Scientist: The target is proteasome assembly chaperone 4.

Target sequence: MEEKQRRERIQGGSPRHAPEGAATPGISLHDFSGRAGEQLAHFHVMRLRDSLFLWVGAEPALRSLAVAMCSPHDSIPVSTSLLGDASDTTSNSLAQRLAKKTKKQVFVSYNLPNTDSSFMLHIENRIKEEMKAFPEKF

Starting binder: QVSMEEQLKVFMRLARVNRLYEATKEAGDKEELPIVREELKDAVADFRAVMERVFKGIIEANQ

Here is the predicted structure of the unmutated complex.
């Protein structure tokens, strides 16, 4: 019962803040682009502790926002619209698919004009390719 | 190029949206749900405003 470890515990990570120039702990940013058909799409990914945010668009707009989460008891992730027209379910659908794939809570903002299903498959595939190339960013 | 400070502002807004969304789930059908939902709506609006300003710079730099 003696020994009082002066050094802070090391298990479970470092309690010290990262040195200057290091990324903020628990936060990750990743930007990429790709062509889906004739459309150049920009992608912005923010990783929080147990959540992801994905923005897709061509213009600096946030027209919709949806969130989805996979549950052990539901085969289909639950999604909720946080912003946007109720008739626009594209962000919800993409959030559900990404939540199912990542097992994380996922926020999605889809801002491209094309919502055709074959086009959306290309968008999703581009995201999956990036997940394979840079898994630590997701 | 967006500074670290601007990026952190976006993350802090998103984190607030996430916390308030979790609070709506915890509130369920309780009396505090309408209050938490109104706070969530405000947080989403604030996130949208900051996000659009910061992303304008990112998108223009990458075009």
């Amino acid at each position: 019962m003696e020994e009082k470890q002066r050094r802070e515990r090391i298990q479970g990570g470092s309690p010290r803040h990262a040195p200057e120039g290091a990324a903020t702990p628990g936060i990750s940013l990743h930007d990429f682009s790709g062509r889906a058909g004739e459309q150049l799409a920009h992608f912005h990914v923010m990783r929080l502790r147990d959540s992801l945010f994905l923005w897709v668009g061509a213009e600096p707009a946030l027209r919709s926002l949806a969130v989805a989460m996979c549950s052990p008891h539901d085969s289909i992730p639950v999604s909720t619209s946080l912003l946007g027209d109720a008739s626009d379910t594209t962000s919800n659908s993409l959030a559900q698919r990404l939540a199912k794939k990542t097992k994380k809570q996922v926020f999605v903002s889809y801002n491209l004009p094309n919502t055709d299903s074959s086009f959306m498959l290309h968008i999703e595939n581009r995201i999956k390719e990036e997940m394979k190339a840079f898994p630590e960013k997701f | 190029q967006v500074s670290m400070e601007e990026q952190l502002k976006v993350f802090m807004r998103l984190a607030r949206v996430n916390r308030l969304y979790e609070a709506t789930k915890e509130a369920g059908d309780k009396e505090e749900l309408p209050i938490v939902r109104e706070e969530l709506k405000d947080a989403v609006a604030d996130f949208r405003a900051v996000m659009e300003r910061v992303f304008k710079g990112i998108i223009e730099a990458n075009q």

Colleague: Every structure and outcome here is a prediction, and none rests on a binding measurement.

Scientist: The first design mutates the binder with Y21E. On helix 1, this tyrosine lies against target V67, T80 and Q105. What happens?

Colleague: Computed binding goes down, and the binder can't be placed reliably. A charged glutamate probably covers that partly nonpolar strand surface less well than a ring. The starting design remains the running best.

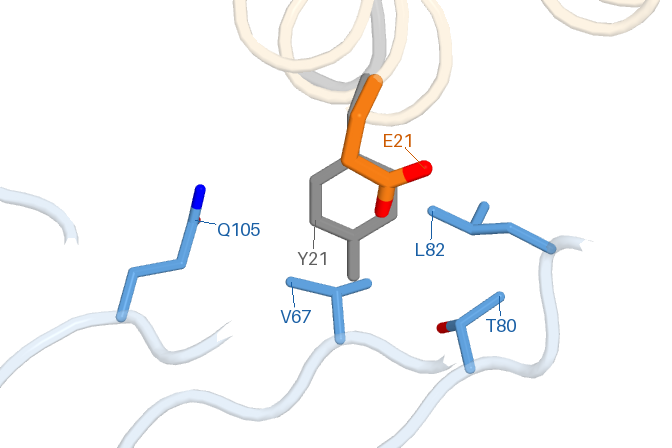
Y21E near target V67, T80, L82 and Q105, with the old side chain gray, the new one orange and target residues blue. Each close-up shows one of several predicted models, with close polar atoms joined by dashes; the text counts only contacts that most of the models share.

Scientist: What about L14K? That helix 1 leucine touches target M46, L48 and F53.

Colleague: It is predicted to impair binding severely, leaving no dependable pose. Those neighbors are all hydrophobic, so burying a charge among them is likely costly.

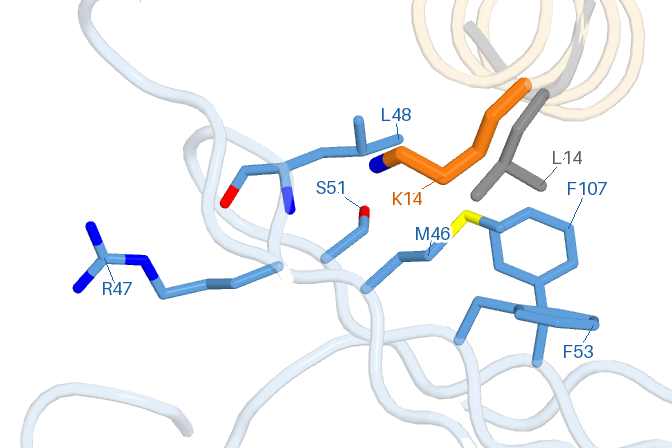
L14K, overlaid on the earlier pose, near target M46, L48 and F53.

Scientist: Next come E52D, I58L and Q63N. On helix 2, E52 touches target P60, A61 and L62, hydrogen-bonding to the L62 backbone, and I58 meets target H44. The terminal Q63 grazes target H42.

Colleague: This design is far inferior by the score, and its placement is uncertain. Aspartate may be too short for the backbone bond, but no mutation can be singled out.

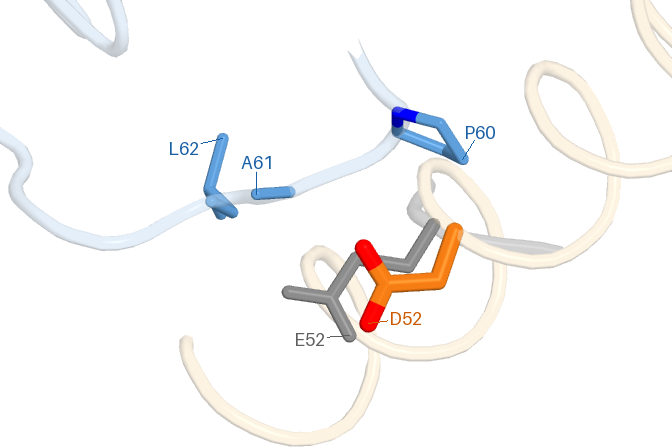
E52D beside target P60, A61 and L62.

Scientist: And Y21D, replacing the ring over target V67, T80 and Q105?

Colleague: Computed binding drops sharply, with no trustworthy pose. Aspartate is charged like glutamate and shorter still, so it presumably covers even less of the patch.

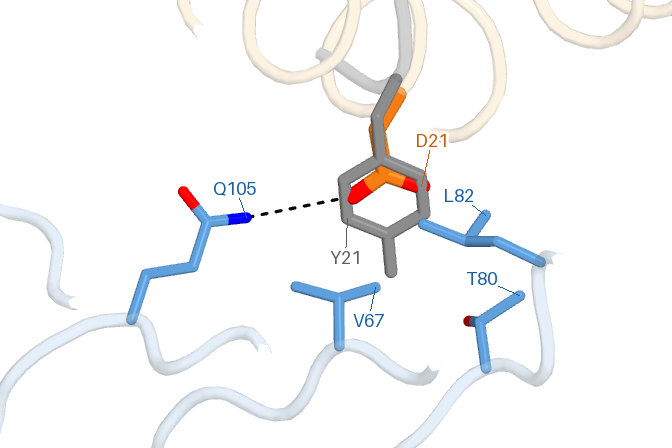
Y21D near target V67, T80, L82 and Q105.

Scientist: How does L14T fare, where leucine meets target M46, L48 and F53?

Colleague: It is far inferior by the score, without a settled pose. Threonine is uncharged, yet small, polar and less suited to helices. With the lysine result, that suggests this spot needs nonpolar bulk.

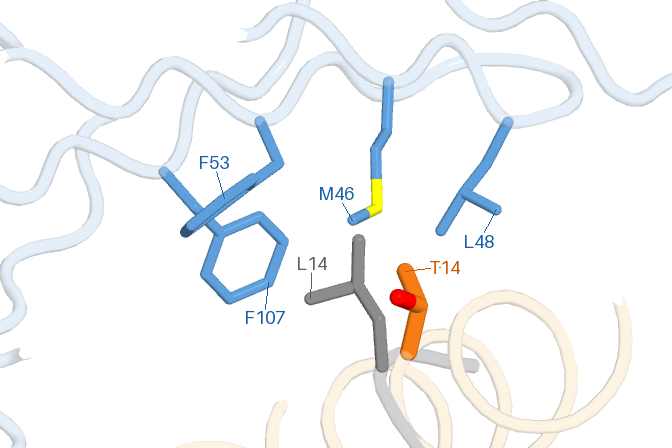
L14T, overlaid on the earlier pose, near target M46, L48 and F53.

Scientist: Then R48K, on helix 2. The arginine touches target L62 and L83 and hydrogen-bonds to the L62 backbone.

Colleague: That is predicted to improve binding and becomes the running best. Lysine keeps both contacts and the bond, as its carbon chain and terminal amine allow. The unchanged contacts don't explain the gain.

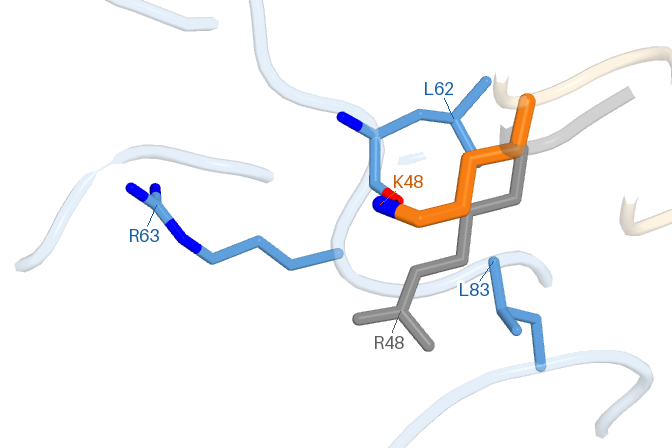
R48K beside target L62, R63 and L83.

Scientist: Now N18L, Y21F and F55Q together. N18 touches target L48 and F107 and hydrogen-bonds to target Q105. Y21 meets target V67 and Q105, while F55, on helix 2, meets target H44, W55 and P60.

Colleague: Computed binding falls steeply, and the pose is unresolved. Leucine can't make the side-chain hydrogen bond, phenylalanine lacks the hydroxyl, and glutamine gives up an aromatic ring. Any of these could matter.

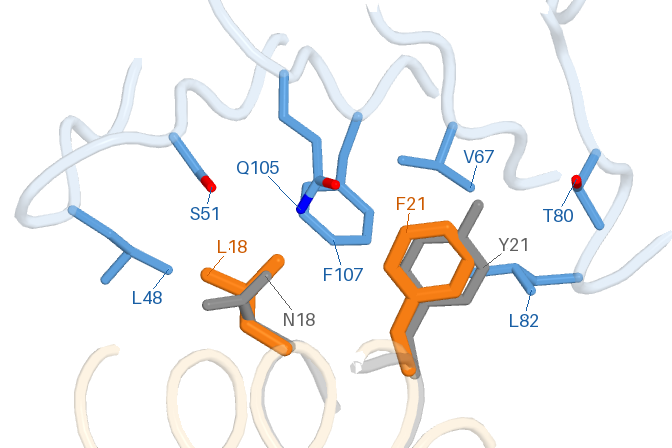
Y21F and N18L, overlaid on the earlier pose, near target L48, V67, Q105 and F107.

Scientist: What of Q1N, E22Q and V44I? Q1, at the tip, has no lasting contact. E22, on helix 1, hydrogen-bonds to target Q105, and V44, on helix 2, touches target L65 and L83.

Colleague: The design is superior by the score, so all three join the running best. N1 stays free, Q22 keeps the bond, and I44 meets target L82 and L83. The larger side chain may fit those leucines better, though its effect isn't isolated.

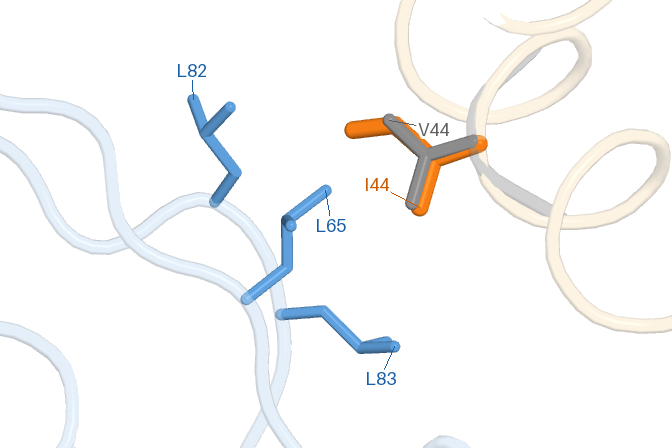
V44I beside target L65, L82 and L83.

Scientist: Y21 now rests against target V67, T80 and L82. What does Y21A do?

Colleague: It is predicted to impair binding greatly, and no reliable pose emerges. Alanine adds no charge, so losing the ring's surface seems harmful in itself.

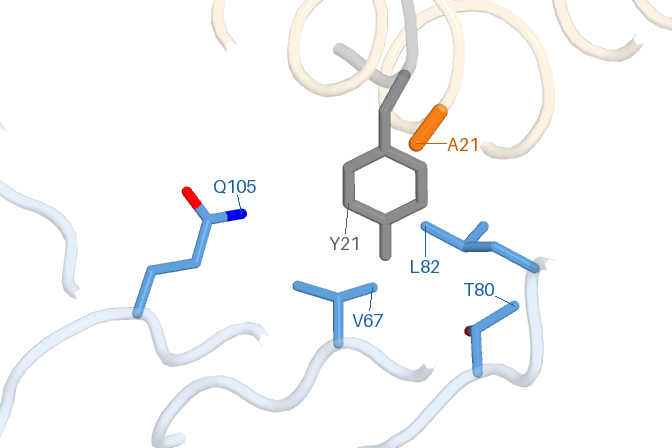
Y21A near target V67, T80, L82 and Q105.

Scientist: And Y21R, at that same patch of target V67, T80 and L82?

Colleague: Computed binding goes far down, with the placement in doubt. Arginine is large, so size alone seems insufficient. All four single replacements fit a preference for a broad, uncharged side chain in this pose.

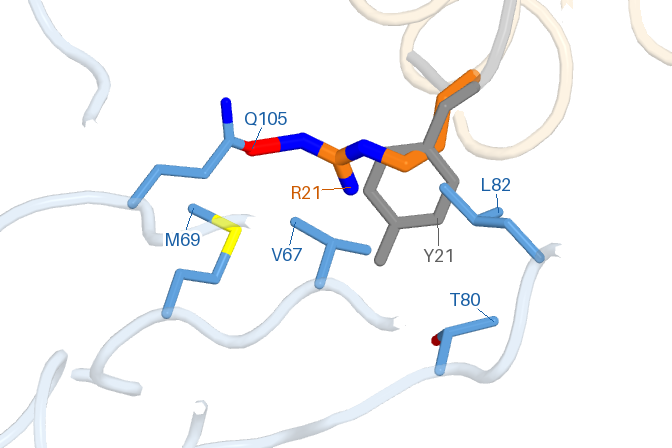
Y21R near target V67, M69, T80 and L82.

Scientist: How about M4K? Early in helix 1, the methionine only brushes target T24.

Colleague: The score is essentially level, so the running best stands. K4 finds no stable partner, and binder I59 loses touch with target H42. Position 4 is probably exposed enough here to tolerate a charge.

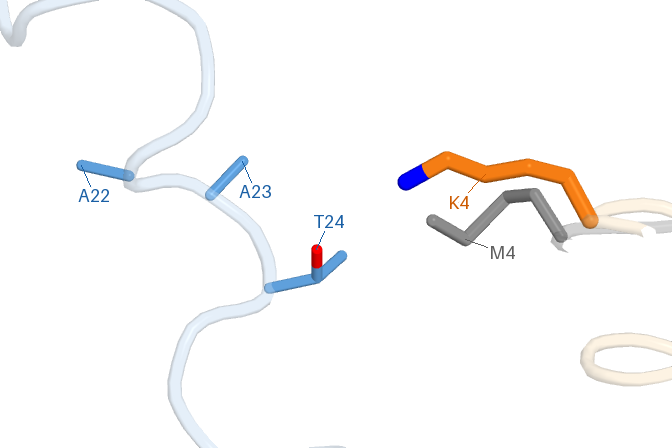
M4K near target A22, A23 and T24.

Scientist: Next are M4L, E52R and I59A. M4 skims target T24, E52 holds the target's P60 to L62 loop with its backbone bond, and I59, on helix 2, touches target H42, W55, E59 and P60.

Colleague: Together they are predicted to impair binding heavily, leaving the pose undetermined. Arginine can't accept a hydrogen bond through its side chain, and alanine removes bulk. Either is a plausible cause, but neither appears alone.

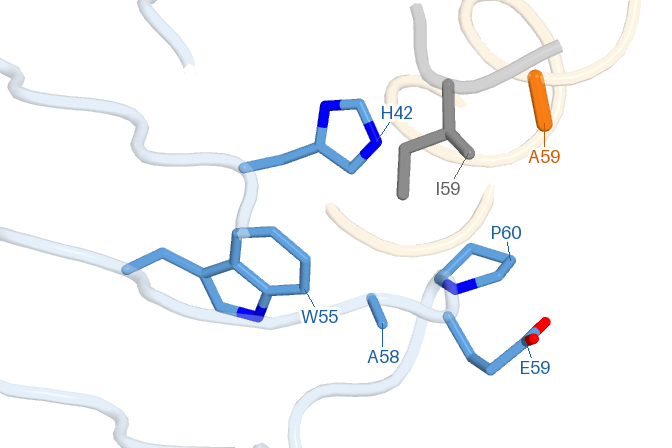
I59A, overlaid on the earlier pose, near target H42, W55, E59 and P60.

Scientist: What about M12E? This helix 1 methionine has no consistent target contact.

Colleague: Computed binding rises greatly, giving a new running best. E12 touches target L48, and the binder shifts. Binder M4 reaches target L29, while Q7 leaves L29 to touch target M46 and hydrogen-bond to target H44. Binder V10 loses target M46, and F11 loses target I27. A glutamate beside a leucine hardly explains the gain, which more likely comes from the repositioning.

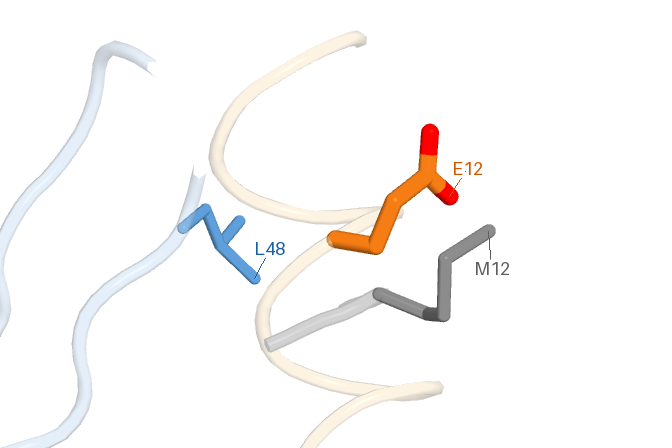
M12E beside target L48, with the old binder overlaid on the new pose.

Scientist: Then I59Y, where isoleucine now touches target H42, A58 and E59?

Colleague: It is far inferior by the score. Y59 meets target P60 instead, and the pose moves again. Binder Q7, V10 and F11 resume their old contacts, while the new ones from M4 and Q7 vanish. The ring may be too bulky for the shifted arrangement.

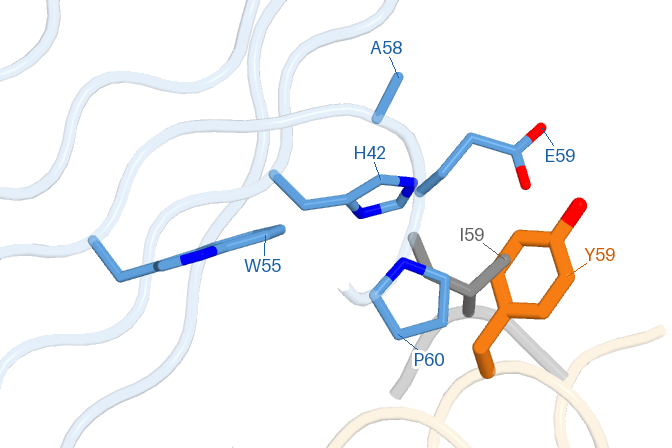
I59Y near target H42, W55, A58, E59 and P60.

Scientist: And Q7N? The helix 1 glutamine hydrogen-bonds to target H44 and touches target M46.

Colleague: That is predicted to impair binding. N7 meets target L29 instead. Binder M51 gains target L62, but L8, V54 and I58 lose target I27, H44 and H42, respectively. One carbon shorter, asparagine probably can't reach the histidine.

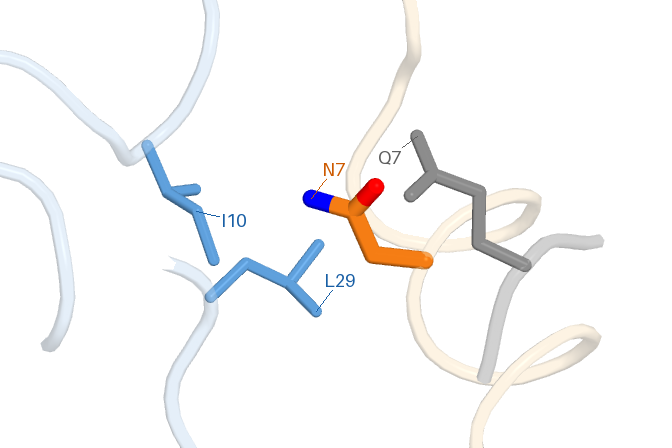
Q7N near target I10 and L29, with the old binder overlaid on the new pose.

Scientist: What does N62Y do? At the end of helix 2, the asparagine touches target H42.

Colleague: Computed binding stays about the same, so it isn't kept. Y62 touches target L40 as well as H42, and binder M51 gains target L62. Extra contact at this edge apparently adds little.

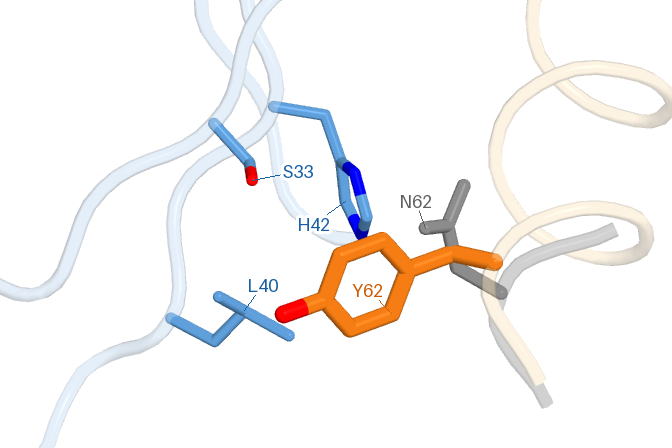
N62Y near target S33, L40 and H42.

Scientist: Which design is best overall?

Colleague: The one carrying Q1N, M12E, E22Q, V44I and R48K. It is far superior to the start by the score, and its interface is predicted with confidence.

Final binder: NVSMEEQLKVFERLARVNRLYQATKEAGDKEELPIVREELKDAIADFKAVMERVFKGIIEANQ

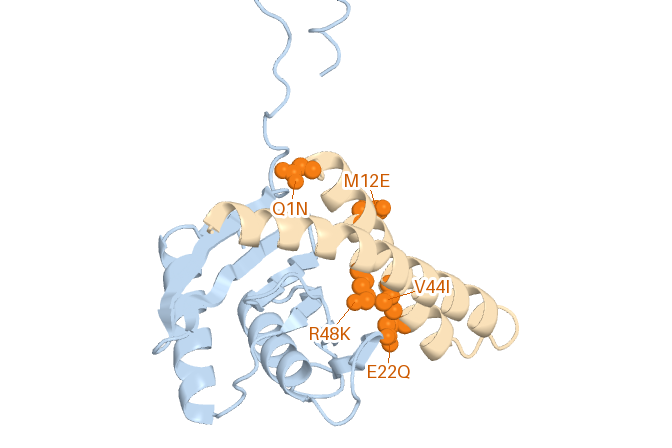
The final complex, with the target pale blue, the binder pale orange and changed side chains as orange spheres.

Scientist: So what does this target want from a binder?

Colleague: The predictions favor a hydrophobic core with a few well-placed hydrogen bonds. Binder F11, L14, F47, M51 and F55 supply aromatic or nonpolar bulk across target M46, L48, F53, W55, L62 and F107. Binder I44 covers target L82 and L83, and L8 covers target I27 and L29.

Around that core, they favor a glutamine at binder position 7, long enough to reach target H44, and glutamate at 12, which brings the shifted pose. Binder K48 and E52 hydrogen-bond to the target L62 backbone, N18 and the A15 backbone to target Q105, and R19 to the target D50 backbone. Several of these roles rest on modelled contacts alone.

They disfavor charged or small polar residues at binder position 14, shortening Q7, and a bulky ring in place of I59. Charged or tiny replacements for Y21 also fare poorly, although those results precede the shift, and Y21 lies outside the final interface.